Mutations in a nanobody directed at a DUF370 protein

The target was a DUF370 domain-containing protein from Bacillota.

Target sequence, possibly a single domain of the protein: MYLHLGGDRLVLLSQVVAIMEAGSSAMRAYAARAEAEGKLDPCRDGQVHAYVVTRDRVYASAISAATLQRRAVLAGRGLLNEG

Starting nanobody, numbered sequentially along the chain: EVQLVESGGGLVQPGGSLRLSCAASGRTSGIGITAWFRQAPGQEREFVAGITKAVGYSLYADSVRGRFTNSRDNSKNTLYLQMNSLRAEDTAVYYCAAKDKRRPGDPLRAENYDYWGQGTLVTVSS

Predicted complex (target, then binder):
Amino acid sequence: MYLHLGGDRLVLLSQVVAIMEAGSSAMRAYAARAEAEGKLDPCRDGQVHAYVVTRDRVYASAISAATLQRRAVLAGRGLLNEG
Amino acid sequence: EVQLVESGGGLVQPGGSLRLSCAASGRTSGIGITAWFRQAPGQEREFVAGITKAVGYSLYADSVRGRFTNSRDNSKNTLYLQMNSLRAEDTAVYYCAAKDKRRPGDPLRAENYDYWGQGTLVTVSS
């Protein structure tokens, strides 16, 4: 099962640790640390609205955290196409 | 690839201020973090301050926190270091460095940076 992040990017749902709104100061600091360590996948599709945290990397998305969280629930229940 | 040119170094009295500039050119889209390092005689290069490209977040060494401020001008691809309340121990050659956005490793360690300027000397003396 995959979570689609927009812009032809996807991650294995099983690797997702957290989905957070980009506006949080704590999340911004976390994303910046990931970027500085070479672990950030930046957003190419406009303004960043959410960060998807996995075990190994952080992914910036133009899709809201609420929408991504809903997609993750539906994907975990097998209600979305894989691809 | 990426070229980095520092300027703004000089002689200043203790308690004084100085502003360093680092102009970046070339393939700057691949930079993940641009940072200042400094090296005093007989010492290793040490991290001073940095700013990440995408998130735009500043990192500071504890020894300079509250006295030095990073900033950047994205239209000019230029990183600045405002140094206030300077002390004799701040005397060093200051280097601008850039780390590729895909390069792994601790941004506080000089060996993890791909591109380096030639340095600008800051002397803090009476």

Every structure and outcome below reflects a computed view of the interface, not a laboratory measurement.

Step 1. With threonine 52 to histidine and leucine 59 to tryptophan in place, the binder was predicted to fall far short of the current lead, the starting design. In its CDR2 loop, Thr52 had rested against the target's Ala32 and Glu35 and hydrogen-bonded to the latter, while Leu59 grazed target Ala36. The variant could not be placed reliably on the target. Either larger ring may have crowded the helix bearing these residues.

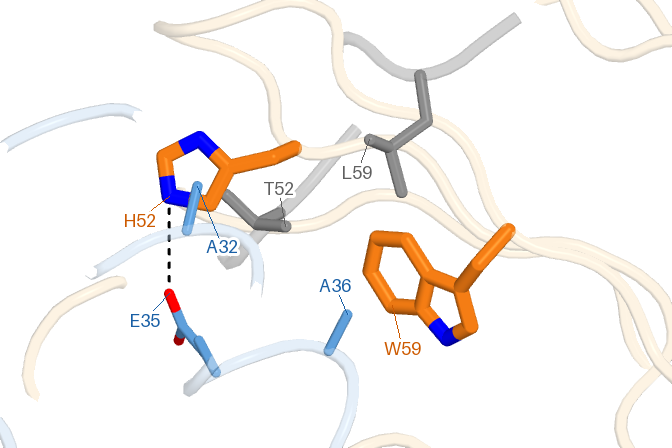
Threonine 52 to histidine and leucine 59 to tryptophan near target Ala32, Glu35 and Ala36, with old side chains gray, new ones orange and target residues blue. Throughout, dashed lines are the polar contacts of just the one model drawn; only those that persist from model to model count as bonds in the text.

Step 2. Against the target, the variant with tyrosine 57 to alanine and glycine 105 to glutamine was predicted to perform far worse than the current lead. Tyr57 had covered the target's Ala29 and Ala32, and Gly105 in CDR3 had brushed its Ala36 and Glu37. No dependable complex emerged. Lost nonpolar cover or a side chain replacing glycine could each have been responsible.

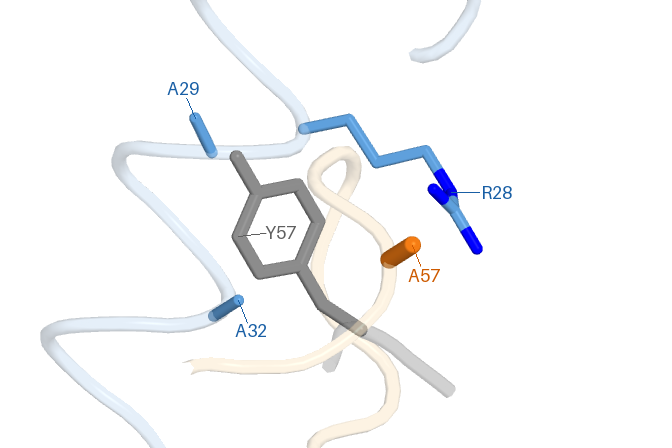
Tyrosine 57 to alanine, overlaid on the earlier design's pose, with target Arg28, Ala29 and Ala32.

Step 3. With alanine 54 to isoleucine and proline 104 to leucine, modelled binding was about as strong as in the current lead, which was retained. Ile54 preserved the backbone hydrogen bond to target Glu35 and added contact with that residue and target Pro42. Leu104 reached the target's Gly38, where proline had only skimmed its Glu37. Both positions evidently had room, although the extra contact brought no clear benefit.

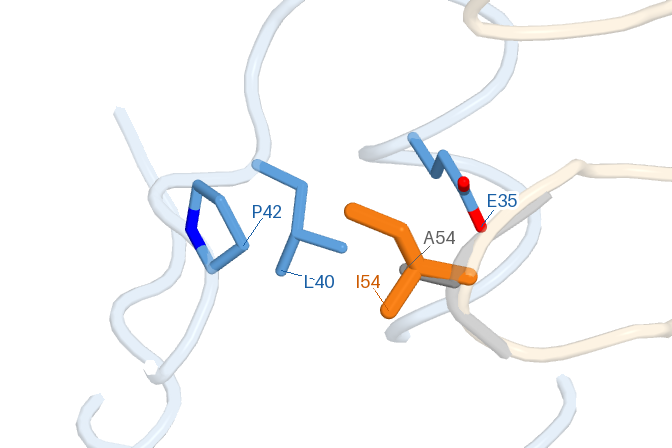
Alanine 54 to isoleucine beside target Glu35, Leu40 and Pro42.

Step 4. Carrying lysine 101 to serine and proline 107 to threonine, the binder was predicted to underperform the current lead badly. Lys101 had made only glancing contact with target Glu35 and Gly38, but Pro107 had sat against target Ala36. The variant's position was uncertain. Proline supplies a nonpolar ring and restrains the backbone, so its loss was a plausible, though unisolated, cause.

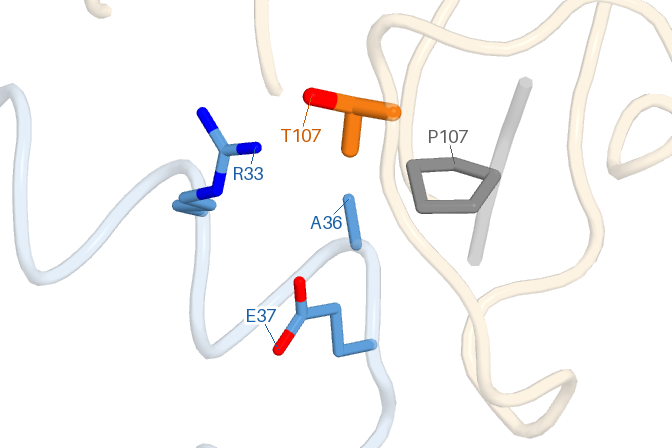
Proline 107 to threonine beside target Arg33, Ala36 and Glu37.

Step 5. The variant with tyrosine 57 to aspartate and proline 107 to alanine fared far worse than the current lead in prediction. The original rings had lain against the target's Ala29, Ala32 and Ala36, and without them no convincing binding mode appeared. Alanine methyl groups offer nothing to compensate a buried carboxylate, and a smaller residue at 107 probably weakened the fit as well.

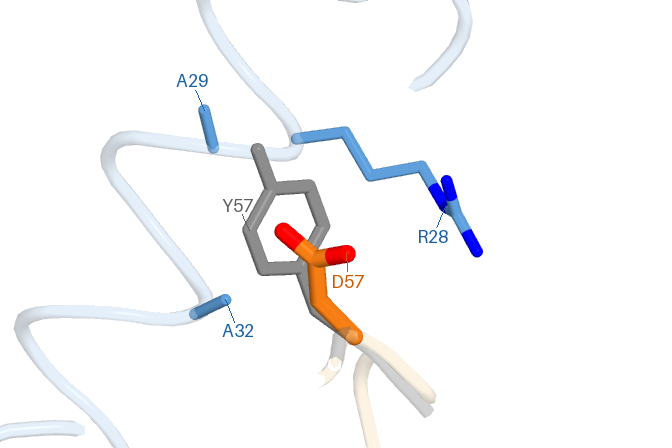
Tyrosine 57 to aspartate beside target Arg28, Ala29 and Ala32.

Step 6. After lysine 53 to glutamine and leucine 59 to serine, predicted binding was about level with the current lead, which stayed. Gln53 still hydrogen-bonded to target Glu35 through its backbone, an interaction that needs no side-chain charge. Ser59 gave up leucine's faint contact with target Ala36, and the binder's Tyr57 gained contact with target Arg28. Neither original side chain appeared essential.

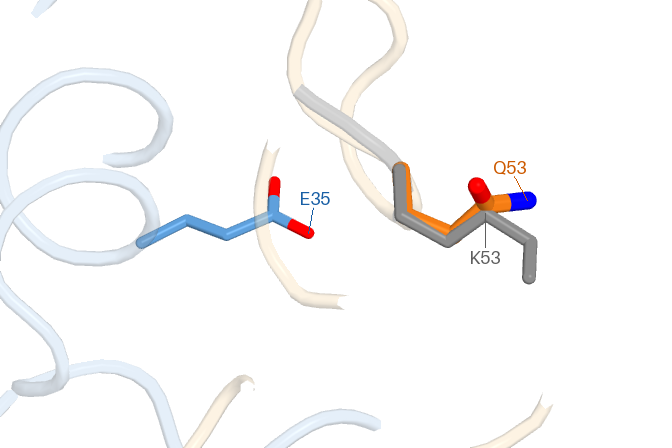
Lysine 53 to glutamine beside target Glu35.

Step 7. With arginine 103 to glutamate and proline 107 to glycine, the binder was predicted to underperform the current lead. Glu103 lost arginine's light touch on target Glu37 and Gly38, and Gly107 exchanged proline's packing on target Ala36 for a main-chain hydrogen bond. The binder's Tyr57 gained contact with target Arg28, and its Leu59 with target Ala32 and Arg33. However, hydrogen bonds from binder Val55 to target Arg28 and from binder Lys99 to target Ala36 disappeared. A looser CDR3 may have shifted the interface.

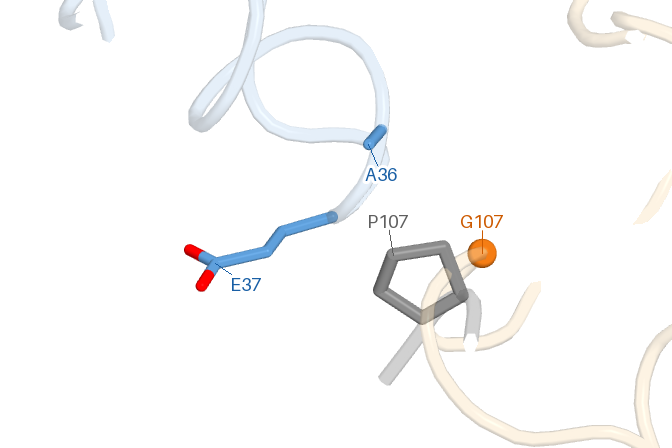
Proline 107 to glycine beside target Ala36 and Glu37.

Step 8. The variant with alanine 54 to tyrosine and proline 104 to glycine was computed to perform on par with the current lead and was not adopted. Tyr54, like isoleucine before it, kept the backbone hydrogen bond and lay against target Glu35 and Pro42. Gly104 remained as marginal to target Glu37 as proline had been. Position 54 seemed to work chiefly through its main chain.

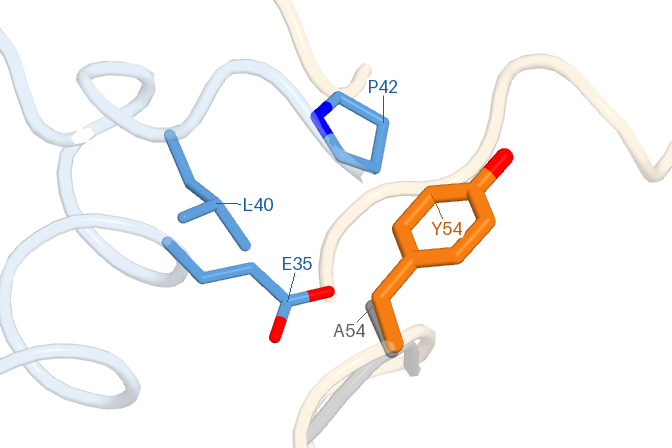
Alanine 54 to tyrosine beside target Glu35, Leu40 and Pro42.

Step 9. Combining alanine 54 to tyrosine with valine 55 to aspartate left predicted binding far weaker than in the current lead. Val55 had nestled against target Arg28, Ala31 and Ala32, with backbone hydrogen bonds to target Arg28 and Glu35. The variant found no reliable orientation. Since Tyr54 had been tolerated in step 8, aspartate was the likely cause, bringing negative charge into a partly nonpolar site beside the target's glutamate.

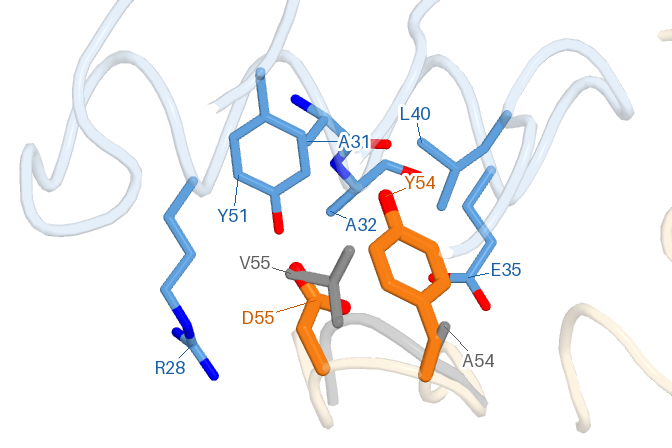
Valine 55 to aspartate and alanine 54 to tyrosine, overlaid on the earlier design's pose, with target residues including Arg28, Ala31, Ala32 and Glu35.

Step 10. With threonine 52 to arginine and proline 104 to leucine, the binder was predicted to trail the current lead by a wide margin. No trustworthy complex formed in the model. Leu104 had been accepted in step 3, which pointed to Arg52. Although its charge complemented target Glu35, arginine was probably too long for the space threonine had occupied against that residue and target Ala32.

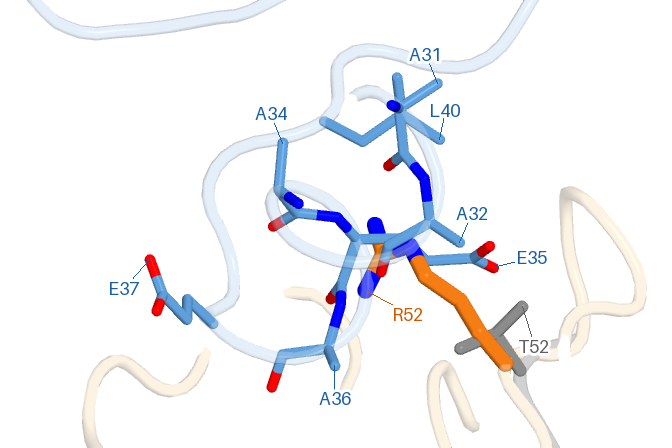
Threonine 52 to arginine, overlaid on the earlier design's pose, with target residues including Ala32, Glu35 and Ala36.

Step 11. The variant with isoleucine 33 to tyrosine and proline 107 to leucine was predicted to perform far worse than the current lead. Ile33 in CDR1 had just reached target Ala36, the same residue that supported Pro107. With both enlarged, the binder's placement became unreliable, perhaps because there was little spare room around that alanine.

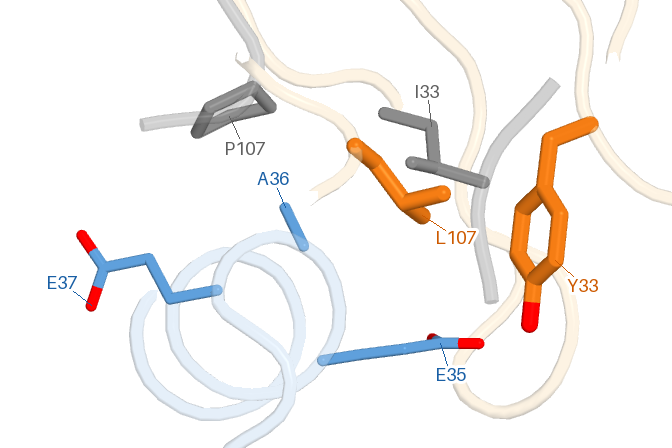
Proline 107 to leucine and isoleucine 33 to tyrosine beside target Glu35, Ala36 and Glu37.

Step 12. With leucine 59 to tyrosine and lysine 99 to arginine, modelled binding was much weaker than in the current lead. Lys99 had hydrogen-bonded to the backbone of target Ala36, near the end of the helix, where exposed carbonyls suit a positive donor. The variant had no well-defined pose. Arginine kept the charge but changed the geometry, while a ring at the peripheral position 59 may have intruded, as suspected in step 1.

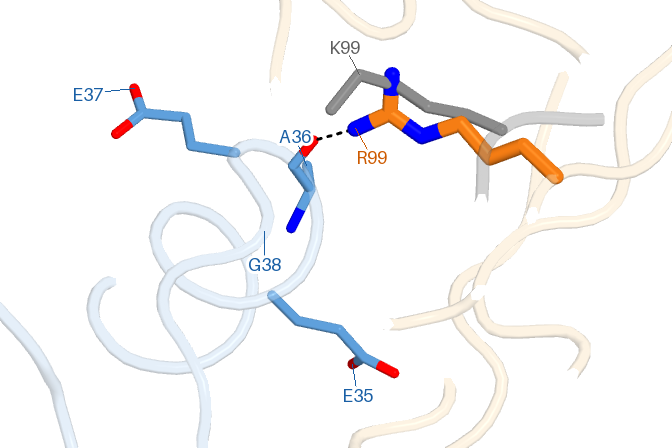
Lysine 99 to arginine beside target Glu35, Ala36, Glu37 and Gly38.

Step 13. Bearing lysine 53 to glutamate and lysine 99 to glutamine, the binder was predicted to fall well below the current lead. The lysines had hydrogen-bonded to target Glu35 and Ala36, respectively, and the variant could not be positioned with confidence. Glu53 may have repelled the target's glutamate, and the shorter, neutral Gln99 may have been a poor partner for the backbone carbonyl.

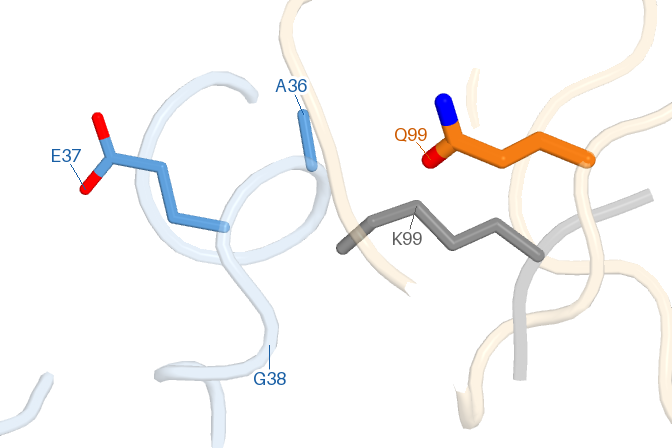
Lysine 99 to glutamine beside target Ala36, Glu37 and Gly38.

Step 14. The variant with tyrosine 57 to phenylalanine and arginine 102 to methionine did far worse than the current lead in prediction, yielding no credible complex. Phenylalanine retained the ring that had covered target Ala29 and Ala32, and Arg102 had merely grazed target Gly38. These contacts did not explain so large a loss.

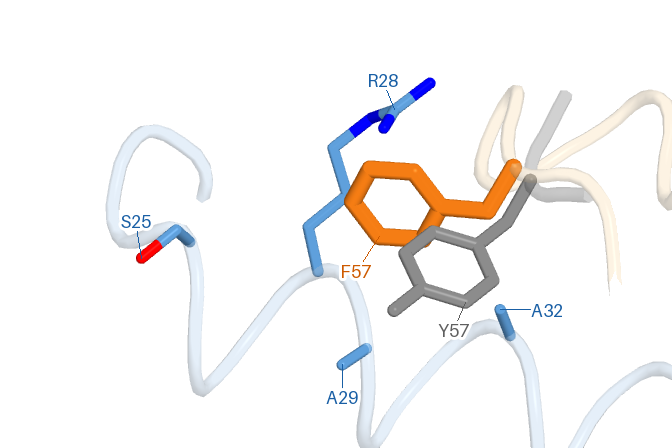
Tyrosine 57 to phenylalanine, overlaid on the earlier design's pose, with target Ser25, Arg28, Ala29 and Ala32.

Step 15. With lysine 53 to arginine and valine 55 to threonine, predicted binding was stronger than in the current lead, and both mutations were carried forward. Arg53 maintained the backbone hydrogen bond to target Glu35. Thr55 kept valine's contacts with target Ala31, Ala32 and Glu35 and added a side-chain hydrogen bond to the glutamate. Its contacts with target Arg28 lapsed, as did the bond from binder Thr52 to Glu35. Threonine plausibly suited this mixed site by combining valine's shape with a hydroxyl, though its contribution was not isolated.

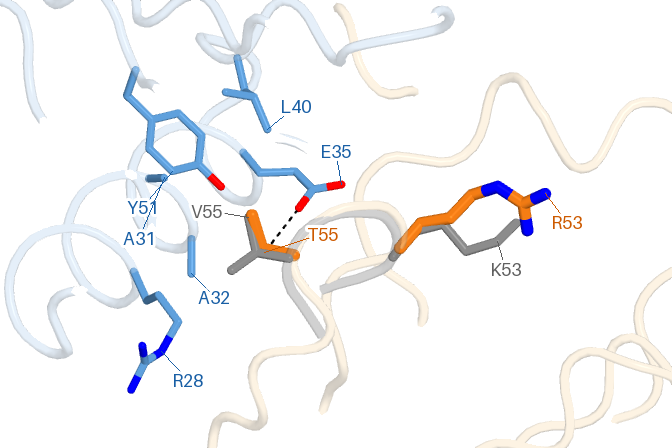
Valine 55 to threonine and lysine 53 to arginine, with target residues including Arg28, Ala31, Ala32 and Glu35.

Step 16. With glycine 32 to serine and alanine 54 to glycine, the binder was predicted to underperform the current lead. Ser32 pressed more closely against target Glu35, and Gly54 kept its backbone hydrogen bond there, but the binder's Arg53 lost its own. Binder Thr52 also traded contact with target Ala36 for Ala32. Added flexibility at 54 or crowding at 32 may have disturbed the loop around the glutamate.

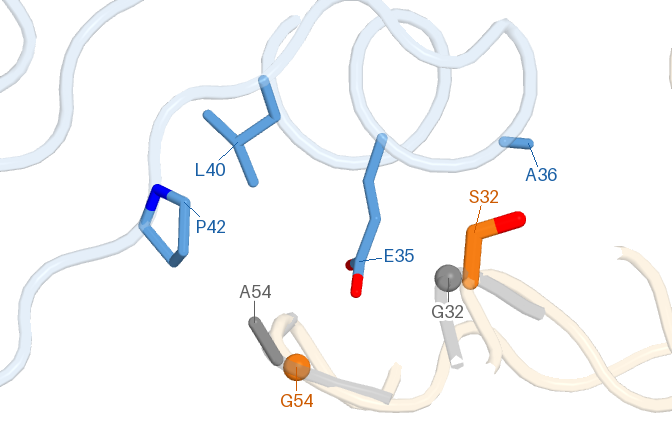
Alanine 54 to glycine and glycine 32 to serine, with target Glu35, Ala36, Leu40 and Pro42.

Step 17. The variant with lysine 101 to tryptophan and proline 104 to arginine was predicted to perform better than the current lead and replaced it. Both original residues had been marginal to the interface. Trp101 now lay against the target's Asp41 and Pro42. Arg104 hydrogen-bonded to the backbone of target Gly38, rested against its Lys39 and formed a salt bridge with its Asp56, though close to the like charge of its Arg57. The binder's Thr52 regained its bond to target Glu35, while Tyr57 left target Ala29. Together, the mutations probably helped by extending the interface onto the target's loops.

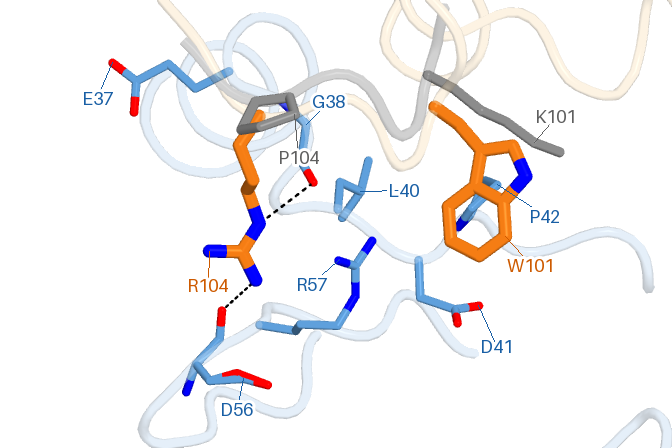
Lysine 101 to tryptophan and proline 104 to arginine, with target residues including Gly38, Asp41, Pro42, Asp56 and Arg57.

Step 18. After threonine 55 to tyrosine and glycine 105 to lysine, computed binding was far weaker than in the current lead. Thr55 had fitted against target Ala31 and Ala32 while bonding to target Glu35, and Gly105 had shared a main-chain hydrogen bond with target Glu37. No dependable arrangement remained. Either site may have been too tight for a large side chain.

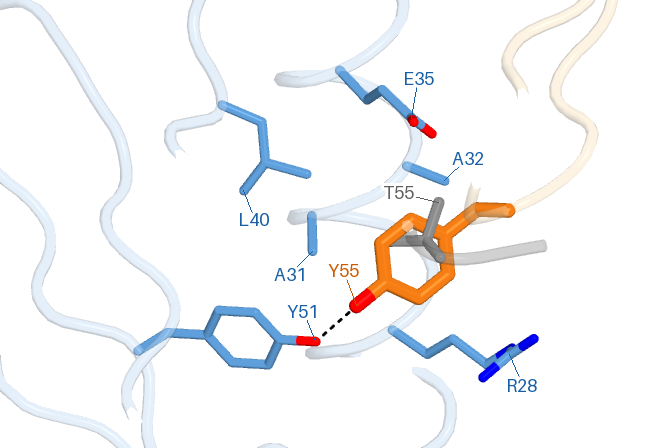
Threonine 55 to tyrosine, with target residues including Arg28, Ala31, Ala32 and Glu35.

Step 19. With isoleucine 33 to valine and tyrosine 57 to leucine, the binder was predicted to outperform the current lead, and both mutations were kept. Val33 settled against target Ala36, which isoleucine had only brushed, and Leu57 maintained tyrosine's contact with target Ala32. Smaller aliphatic side chains may have seated better on these alanines. An aromatic ring at 57 was thus dispensable in this background.

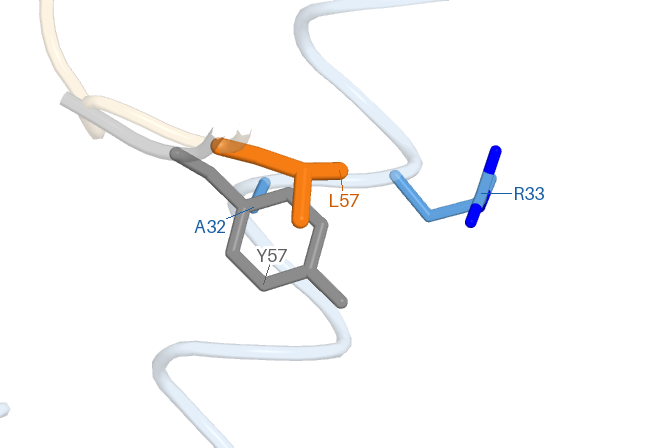
Tyrosine 57 to leucine beside target Ala32 and Arg33.

The best design combined the mutations of steps 15, 17 and 19. It was predicted to bind far better than the starting nanobody, with a confidently modelled interface.

Final sequence: EVQLVESGGGLVQPGGSLRLSCAASGRTSGIGVTAWFRQAPGQEREFVAGITRATGLSLYADSVRGRFTNSRDNSKNTLYLQMNSLRAEDTAVYYCAAKDWRRRGDPLRAENYDYWGQGTLVTVSS

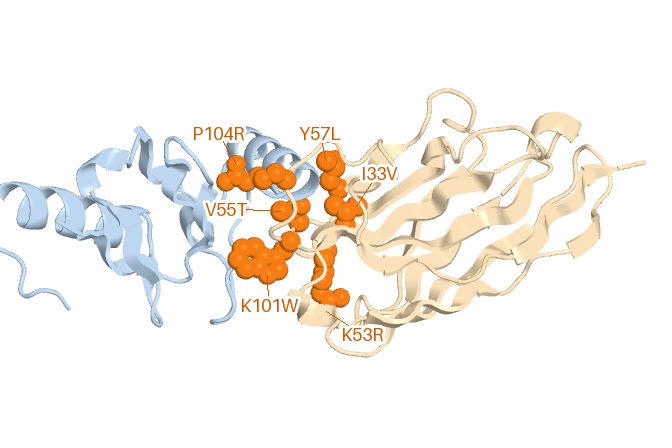
The final complex, with the target pale blue, the binder pale orange and side chains that differ from the start shown as orange spheres.

The predictions favored a close fit to the target's alanine-rich helix, organized around its Glu35. That glutamate accepted hydrogen bonds from the binder's backbone at 53 to 55 and from the small hydroxyl side chains of Thr52 and Thr55. The target's Ala31, Ala32 and Ala36 suited compact, largely nonpolar partners, supplied by binder Thr55, Leu57, Val33 and Pro107. At the end of the helix, binder Lys99 and Gly105 bonded to the target's backbone. Larger side chains belonged on the adjoining loop, with binder Trp101 against target Asp41 and Pro42, and binder Arg104 at target Gly38 and Lys39. The salt bridge to target Asp56 was not evident in the final model.

Because mutations came in pairs, most individual preferences remained inferences. The predictions argued most clearly against a long side chain at binder position 52 and an acid at 55. They also disfavored variants with large residues at 33, 55, 59 or 105, acids at 53 or 57, or any tested replacement of Lys99 or Pro107.